Student: The target is a DsbE family thiol:disulfide interchange protein from Acetobacteraceae, possibly just one domain of it.

Target sequence: MLLNFFASWCVPCVIEHPQLMKMMRDGVAVLGVAYKDKPEDSLGFLRRHGNPFAKLGVDQPGRVAIDYGLYGVPETYLIDKGGIIRWRWAGPITEEILAQQINPLLKRFA

Starting antibody Fv: VH: EVQLLESGPGLVKPSQTLSLTCTVSGGSISISLFIVSWIRQHPGKGLEWIGYISSEGIAIYNPSLKSRVAMSVDTSKNQFSLTLSSVTAADTAVYYCARIHMFYNSFDIWGQGTLVTVSS VL: DIQMTQSPSSLSASVGDRVTIACRASQSINEKLNWYQQKPGKAPKLLIYAASKLQSGVPSRFSGSGSGTDFTLTISSVRPEDFATYFCQQTGSLNLTFGQGTKVDIK

Here is the predicted structure of the unmutated complex.
């Protein structure tokens, strides 16, 4: 399972969005958490760019992000079926990161 | 160290298209993800964000300019490009390209700027 | 759009003075504010990011504070090389906007 922290105000989040949409089209479940963002702004962002998320959470005060030790947005975590973080990526997902890191890990821990 | 340099014609006639390039040195935009913004500064006035584009070709434009602006990237030349169509005297400005920091959305590296004058 | 208003538009200071420049956002932007210095004929230079974090290579006499809508850039003891125009810039939305600038003249 992938967990992605994003925000409507986040430029690198726009840059990674096509890779998130590709993962959704390929059947990968991604859970989104809107970090320090108003819900209407997060939903507007997803309407404009597409919604790649199976479920969407809101972390307006940033408390969930503190619990994960989040440095900033975007960040992505791979969490196994036992709830263990197996992989963490701070920064935008690129085509290369998806192909060389995320996809192999999904095969291993899916 | 990464450096940015703007280039293009200094004089453009009204109703024509302004075209600029931003050349990256000290780094490869085909290997590393870059996000570059174009920003302009009108004479005696402040700074205006035009848009940004990634080295993967994803662009977002200032809504006030969106109908006239286009951006592109050529990774083989290590270059970003800006076009602004249907220019008027109001488009006279110093044009900058600047790199966006991935986490803070700050412009941490700027080109030296290039003056574009729109005059008949 | 998030509008940024700087005050004052200009000020004069003597070497050694404490200088304070204000920037106000039209809506809350949390800590998503940057400060730039621009000397005549030069490109802007990043001083402060995330409201209060000092960019590498920037002298410690520069500091930033604030959150929400009200932000301050402070120069604790002005030097001759600090004669410049200062801009704030919000990153609380994808439509990036700048303050109109504050010109600091040395008396």
């Amino acid at each position: 399972m992938l967990l992605n922290f994003f925000a409507s105000w986040c430029v690198p989040c726009v840059i990674e969005h096509p890779q998130l949409m590709k993962m959704m089209r390929d059947g990968v479940a991604v859970l989104g958490v809107a970090y320090k963002d108003k819900p209407e702004d997060s939903l507007g962002f997803l309407r404009r760019h597409g919604n790649p998320f199976a479920k969407l959470g809101v972390d307006q005060p940033g408390r969930v992000a503190i619990d994960y030790g989040l440095y900033g947005v975007p960040e992505t975590y791979l969490i196994d079926k036992g709830g263990i973080i197996r992989w963490r990526w701070a920064g935008p997902i690129t085509e290369e990161i998806l192909a060389q890191q995320i996809n192999p890990l999904l095969k291993r821990f899916a | 160290e990464v450096q940015l340099l703007e280039s293009g014609p200094g004089l453009v006639k009204p109703s024509q298209t302004l075209s600029l390039t931003c050349t990256v040195s000290g780094g490869s935009i085909s290997i590393s993800l870059f996000i570059v913004s174009w920003i302009r500064q009108h004479p005696g006035k402040g700074l205006e964000w035009i848009g940004y584009i990634s080295s993967e070709g994803i662009a977002i434009y200032n809504p006030s300019l969106k109908s006239r602006v286009a951006m592109s990237v050529d990774t083989s030349k290590n270059q970003f490009s800006l076009t602004l169509s249907s220019v008027t005297a109001a488009d006279t400005a110093v044009y900058y390209c600047a790199r966006i920091h991935m986490f803070y959305n700050s412009f941490d590296i700027w080109g030296q700027g290039t003056l574009v004058t729109v005059s008949s | 759009d998030i509008q940024m208003t700087q005050s004052p538009s200009s000020l004069s200071a003597s070497v050694g003075d404490r200088v304070t420049i204000a920037c106000r956002a039209s809506q809350s932007i949390n800590e998503k504010l940057n400060w730039y210095q621009q000397k005549p004929g030069k490109a802007p230079k990043l001083l402060i990011y995330a409201a209060s974090k000092l960019q590498s290579g920037v002298p410690s006499r520069f500091s930033g504070s604030g959150s929400g809508t009200d932000f301050t850039l402070t120069i604790s003891s002005v030097r001759p090389e600090d004669f410049a125009t200062y801009f704030c810039q919000q990153t609380g939305s994808l439509n990036l906007t700048f303050g109109q600038g504050t010109k600091v003249d040395i008396k």

Where does the antibody sit?

Tutor: On a largely hydrophobic patch formed by the target's W9, C10, V11, P12, V14, I15 and P18, with P92 and T94 alongside. HC and LC mark the antibody's heavy and light chains, each numbered sequentially. Every structure and binding verdict here comes from computation, with no measurement behind it.

Student: The first trial is LC G92→F, where the CDR-L3 glycine just grazes target W9. What happens?

Tutor: It scores below the start, and no reliable pose emerges. A ring may not fit where there was no side chain.

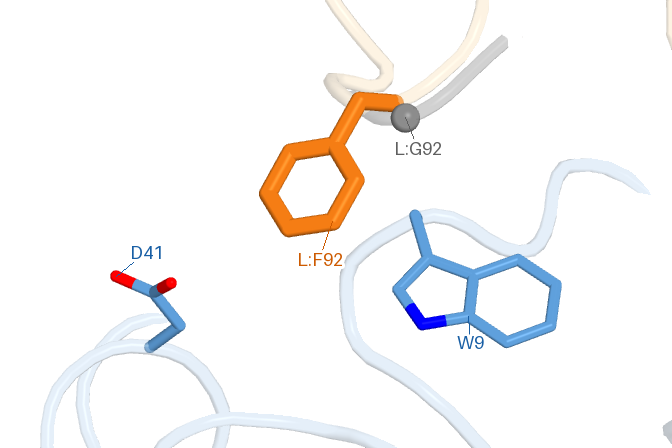
LC G92→F near target W9 and D41, with old side chains gray, new ones orange and target residues blue. Throughout, dashed lines are the polar contacts of just the one model drawn; the discussion ignores those that don't recur across predictions.

Student: What about HC Y52→N + HC I58→V + LC L94→H? HC Y52 rests on target V11, HC I58 on I15 and P18, and LC L94 on W9, C10, V11, V14 and F45.

Tutor: That is a predicted loss, with no dependable pose. Two nonpolar contacts get more polar replacements, which probably suit this patch poorly, though no single mutation can be blamed.

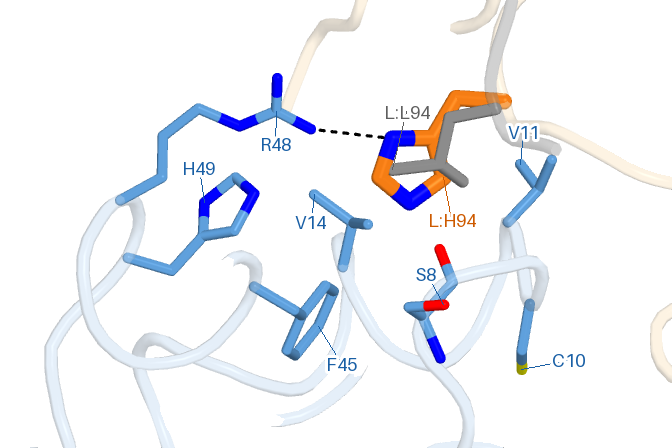
LC L94→H with target C10, V11, V14 and F45.

Student: And HC L33→Y + HC S54→V? The leucine lies against target I15, P92 and T94, the serine against I15.

Tutor: The pair is computed to be unfavorable, and the pose becomes uncertain. Both side chains grow, so crowding around I15 is plausible.

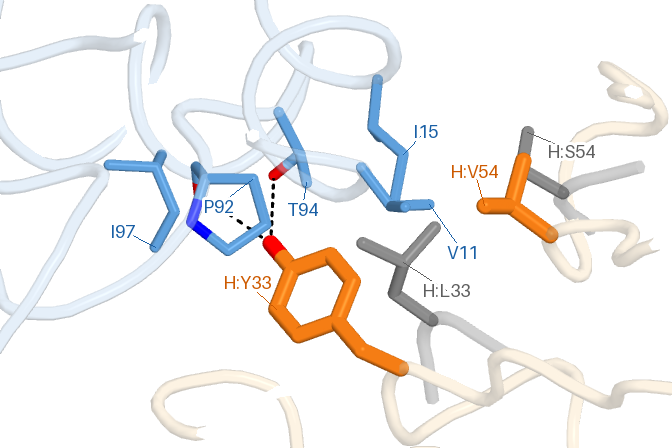
HC L33→Y + HC S54→V with target I15, P92 and T94.

Student: Next is HC F103→L + HC Y104→R + LC N30→Y. HC F103 touches target Y71 and A90, HC Y104 hydrogen-bonds to Y71, and LC N30 has no stable contact.

Tutor: This design is more likely to bind, by the model, and becomes the current lead. HC L103 keeps A90, while HC R104 has no stable partner. LC Y30 meets target K36 and hydrogen-bonds to Q60, and LC E31 forms a salt bridge with K36. These additions may outweigh losing Y71 and the LC L94 contact with F45.

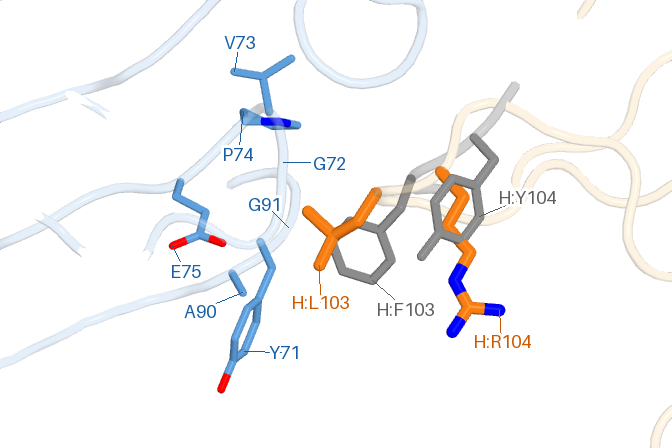
HC F103→L + HC Y104→R near target Y71 and A90.

Student: How does HC M102→K + HC L103→F + LC Y30→N fare? The outgoing residues contact target P92, A90, and K36 and Q60, respectively.

Tutor: It scores level with the current lead, which stays. HC K102 lies on G91 and P92 and HC F103 regains Y71, but LC N30 only brushes K36 and the salt bridge disappears. Gains and losses may cancel.

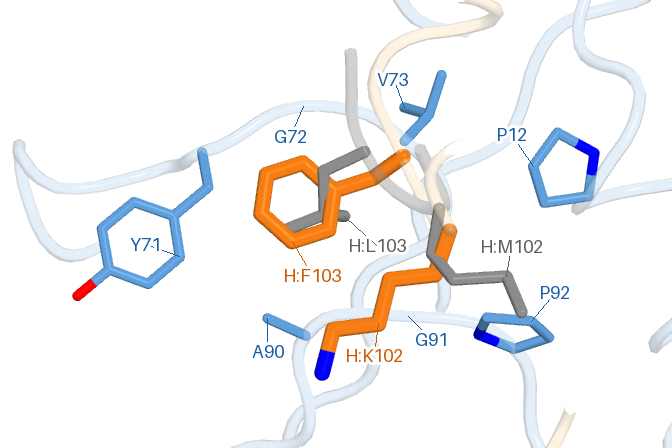
HC L103→F + HC M102→K with target Y71, A90, G91 and P92.

Student: Take HC N105→K + LC Y30→T. The asparagine now skims target W9, V11 and P12, and the tyrosine holds K36 and Q60.

Tutor: Together they are predicted to destabilize the complex, leaving no trustworthy pose. Charge beside nonpolar residues could be costly, as could removing the ring.

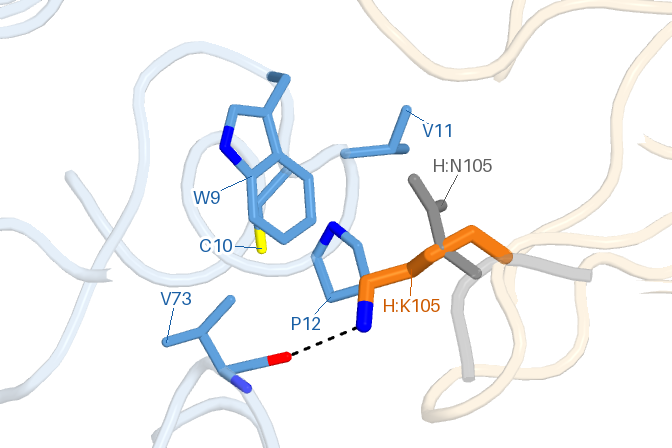
HC N105→K near target W9, V11 and P12.

Student: What of HC Y52→F alone, at the contact with target V11?

Tutor: The prediction is essentially unchanged, so the tyrosine stays. Phenylalanine still meets V11, suggesting the hydroxyl adds little.

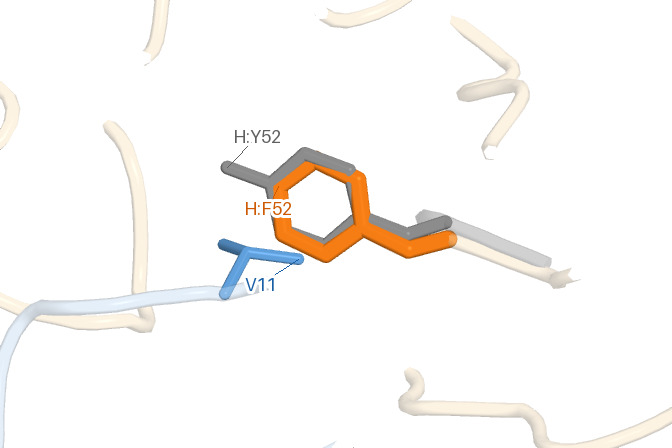
HC Y52→F beside target V11.

Student: Then HC L33→M + LC E31→I? The leucine covers target I15, P92 and T94, and the glutamate pairs with K36.

Tutor: The predicted loss is large, and no convincing pose remains. Isoleucine cannot form the salt bridge, and flexible methionine may fit less snugly; their shares are unknown.

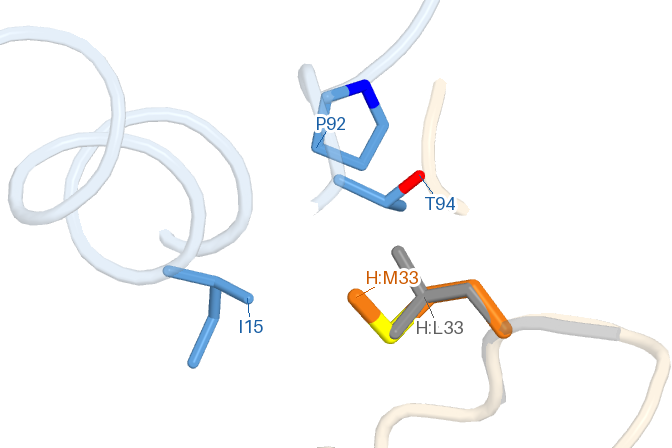
HC L33→M with target I15, P92 and T94.

Student: Consider HC I58→V + HC M102→V, which touch target I15 and P18, and P92, respectively.

Tutor: The pair scores above the current lead and replaces it. Both valines keep those contacts, and LC L94 regains target F45. Smaller side chains may let the surfaces settle together.

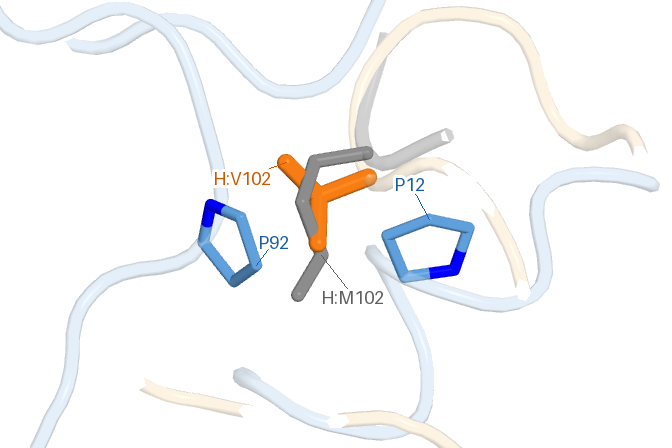
HC M102→V near target P12 and P92.

Student: What does HC S54→K do, where serine sits against target I15?

Tutor: The design is far less likely to bind, by the model, and has no reliable pose. A long, charged side chain probably cannot fit there, in keeping with the possible crowding by valine earlier.

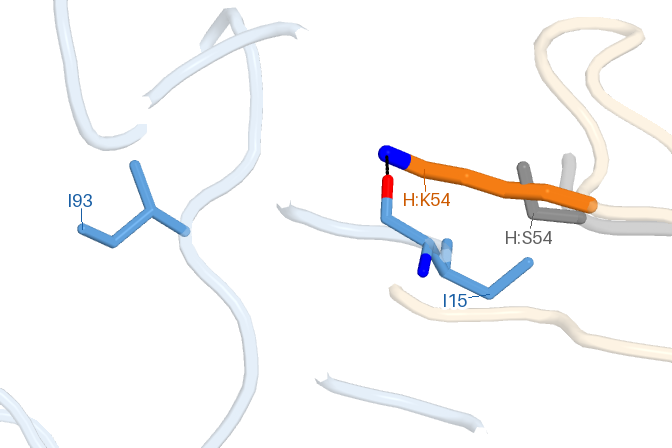
HC S54→K near target I15 and I93.

Student: And HC I31→N? That isoleucine hardly reaches target E96.

Tutor: It is computed to be unfavorable. The asparagine has no lasting target contact, and HC V102 adds one with P12, so the contacts don't explain the result.

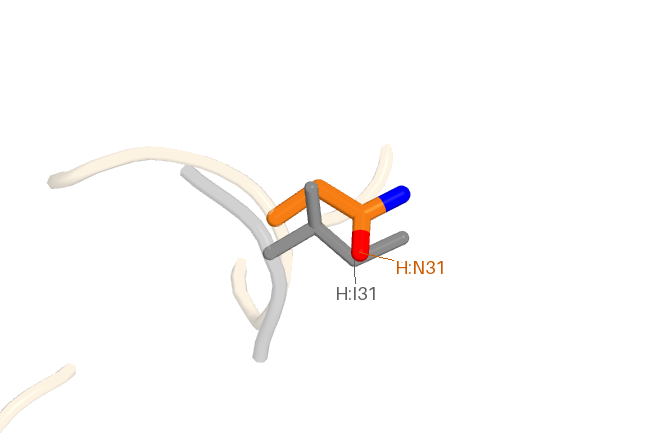
HC I31→N, with no target residue close enough to show.

Student: How about HC I100→V + LC Y30→D? The isoleucine grazes target V11, and the tyrosine now only brushes K36, D37, K38 and Q60.

Tutor: This scores below the current lead. HC V100 has no stable contact, LC D30 just reaches K36, and LC L94 loses F45. Thinner packing may be responsible.

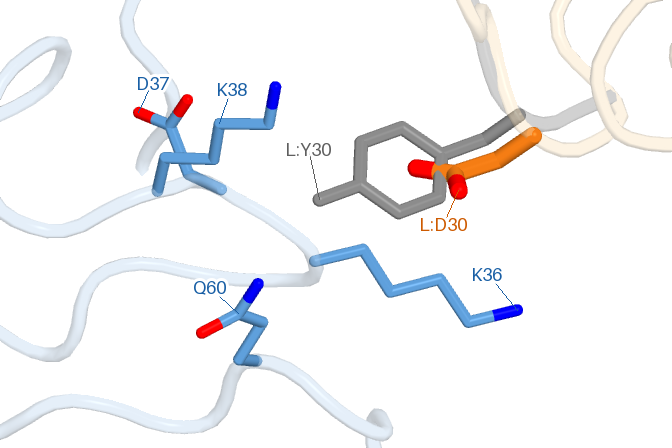
LC Y30→D with target K36, D37, K38 and Q60.

Student: Next, HC F34→Y + HC N105→L + LC N95→S. Only HC N105 has a steady contact, a hydrogen bond to the target's W9 backbone.

Tutor: There is no clear predicted change, so none is kept. HC L105 lies against W9 and P12, perhaps an even trade for that bond, while the other two stay off the target.

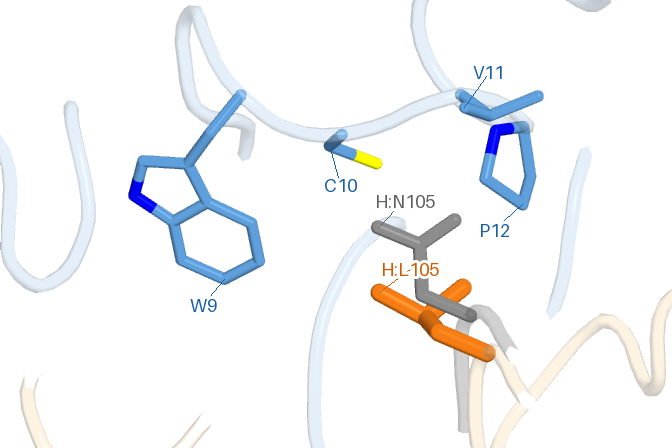
HC N105→L with target W9, V11 and P12.

Student: What about HC N105→V alone, replacing that same hydrogen bond?

Tutor: It is predicted to stabilize the complex and gives a new current lead. Valine nestles against target V11 and P12, and HC Y52 gains I15. A compact hydrophobe seems to suit this spot, even though the K36 salt bridge, the HC I35 contact with P12 and the HC L103 contact with A90 go.

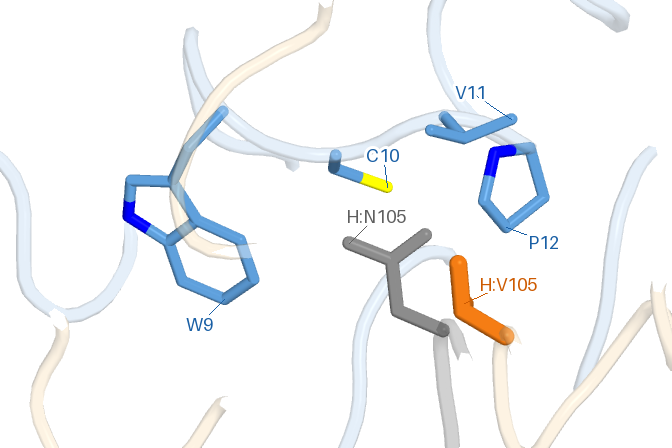
HC N105→V with target W9, V11 and P12.

Student: And HC V36→W, which has no steady contact with the target?

Tutor: A predicted loss follows. Tryptophan makes none either, but HC L33 lets go of target I15, P92 and T94. The added bulk may distort CDR-H1.

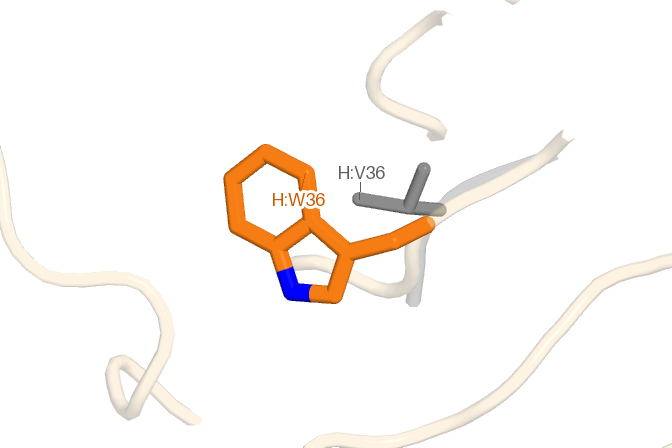
HC V36→W, with no target residue near enough to draw.

Student: What does HC I100→V do by itself? The isoleucine currently has no lasting target contact.

Tutor: It scores below the current lead. Valine also stays clear, while HC Y52 loses target I15 and HC V58 gains V14. Isoleucine may brace the neighboring loops.

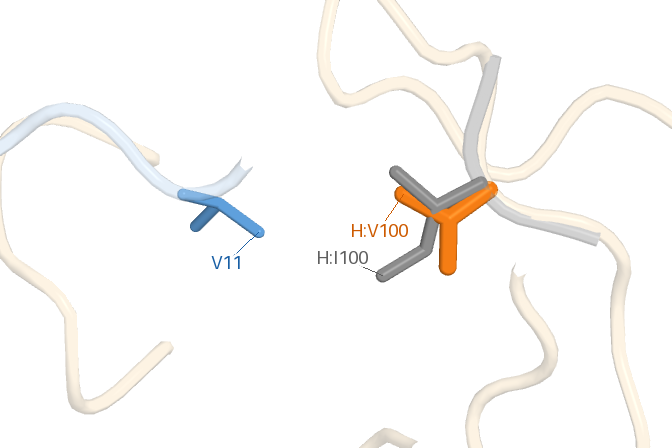
HC I100→V near target V11.

Student: And HC F34→Y by itself, also without a steady target contact?

Tutor: It is computed to be favorable and joins the current lead. The tyrosine gains no target contact, so the interface offers no explanation.

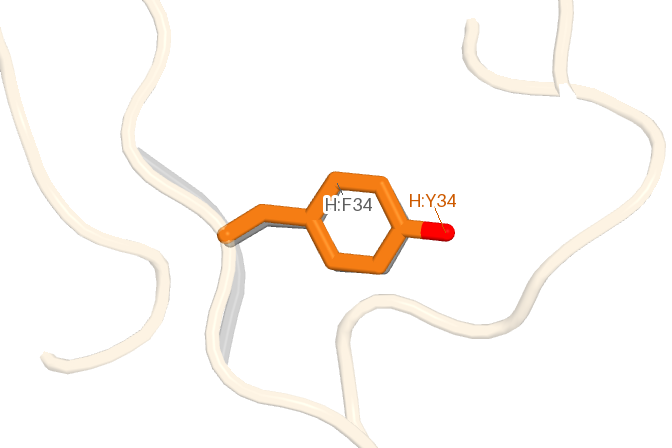
HC F34→Y, with no target residue within drawing range.

Student: What about HC I31→V + HC I100→K? The isoleucines lightly touch target E96 and V11, respectively.

Tutor: They are predicted to destabilize the complex greatly, with no dependable pose. Lysine may bury a charge where a hydrophobe supports the loops, though HC V31 could contribute.

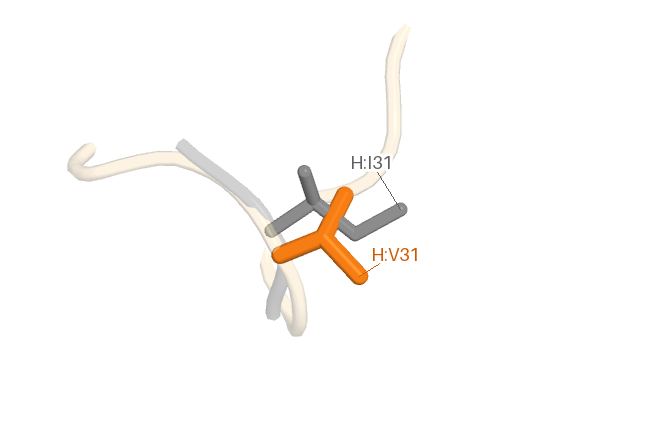
HC I31→V laid onto the earlier design's pose, with no target residue close enough to show.

Student: Which design comes out best overall?

Tutor: The one carrying HC F34→Y + HC I58→V + HC M102→V + HC F103→L + HC Y104→R + HC N105→V + LC N30→Y. It scores far above the start, with a confidently predicted interface.

Its sequence: VH: EVQLLESGPGLVKPSQTLSLTCTVSGGSISISLYIVSWIRQHPGKGLEWIGYISSEGVAIYNPSLKSRVAMSVDTSKNQFSLTLSSVTAADTAVYYCARIHVLRVSFDIWGQGTLVTVSS VL: DIQMTQSPSSLSASVGDRVTIACRASQSIYEKLNWYQQKPGKAPKLLIYAASKLQSGVPSRFSGSGSGTDFTLTISSVRPEDFATYFCQQTGSLNLTFGQGTKVDIK

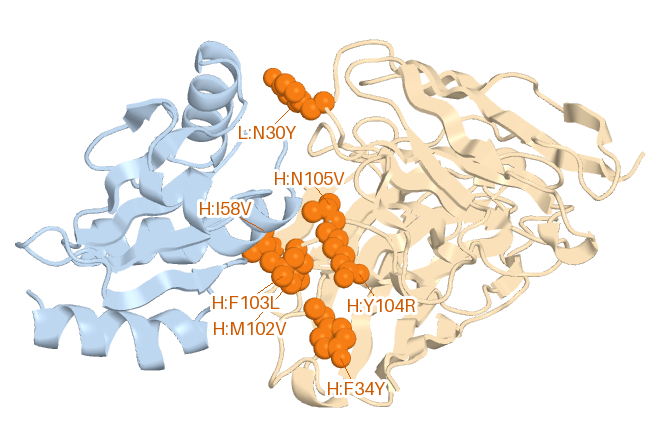
The final complex, target pale blue and binder pale orange, with side chains that differ from the start as orange spheres.

Student: So what does this target want from a binder?

Tutor: The predictions favor closely fitted nonpolar side chains. LC L94 spans target W9, C10, V11, V14 and F45, and HC L33 spans I15, P92 and T94. An aromatic ring at HC 52 covers V11, and valines at HC 58, 102 and 105 meet I15 and P18, P92, and V11 and P12, respectively. HC I35, HC I60 and LC K32 add contacts with I15, V14 and W9.

They also favor small residues at HC 54 and LC 92 and, behind the interface, HC I31, Y34, V36 and I100. They disfavor extra bulk at HC 36 or LC 92 and lysine at HC 54, with lysine at HC 100 or 105 suspect only from combined mutations. The salt bridge to target K36 appears dispensable. Two like-charge pairs remain untested: HC E56, which hydrogen-bonds to the target's E95 backbone, sits near that residue's charge, and HC K66 sits near target R48.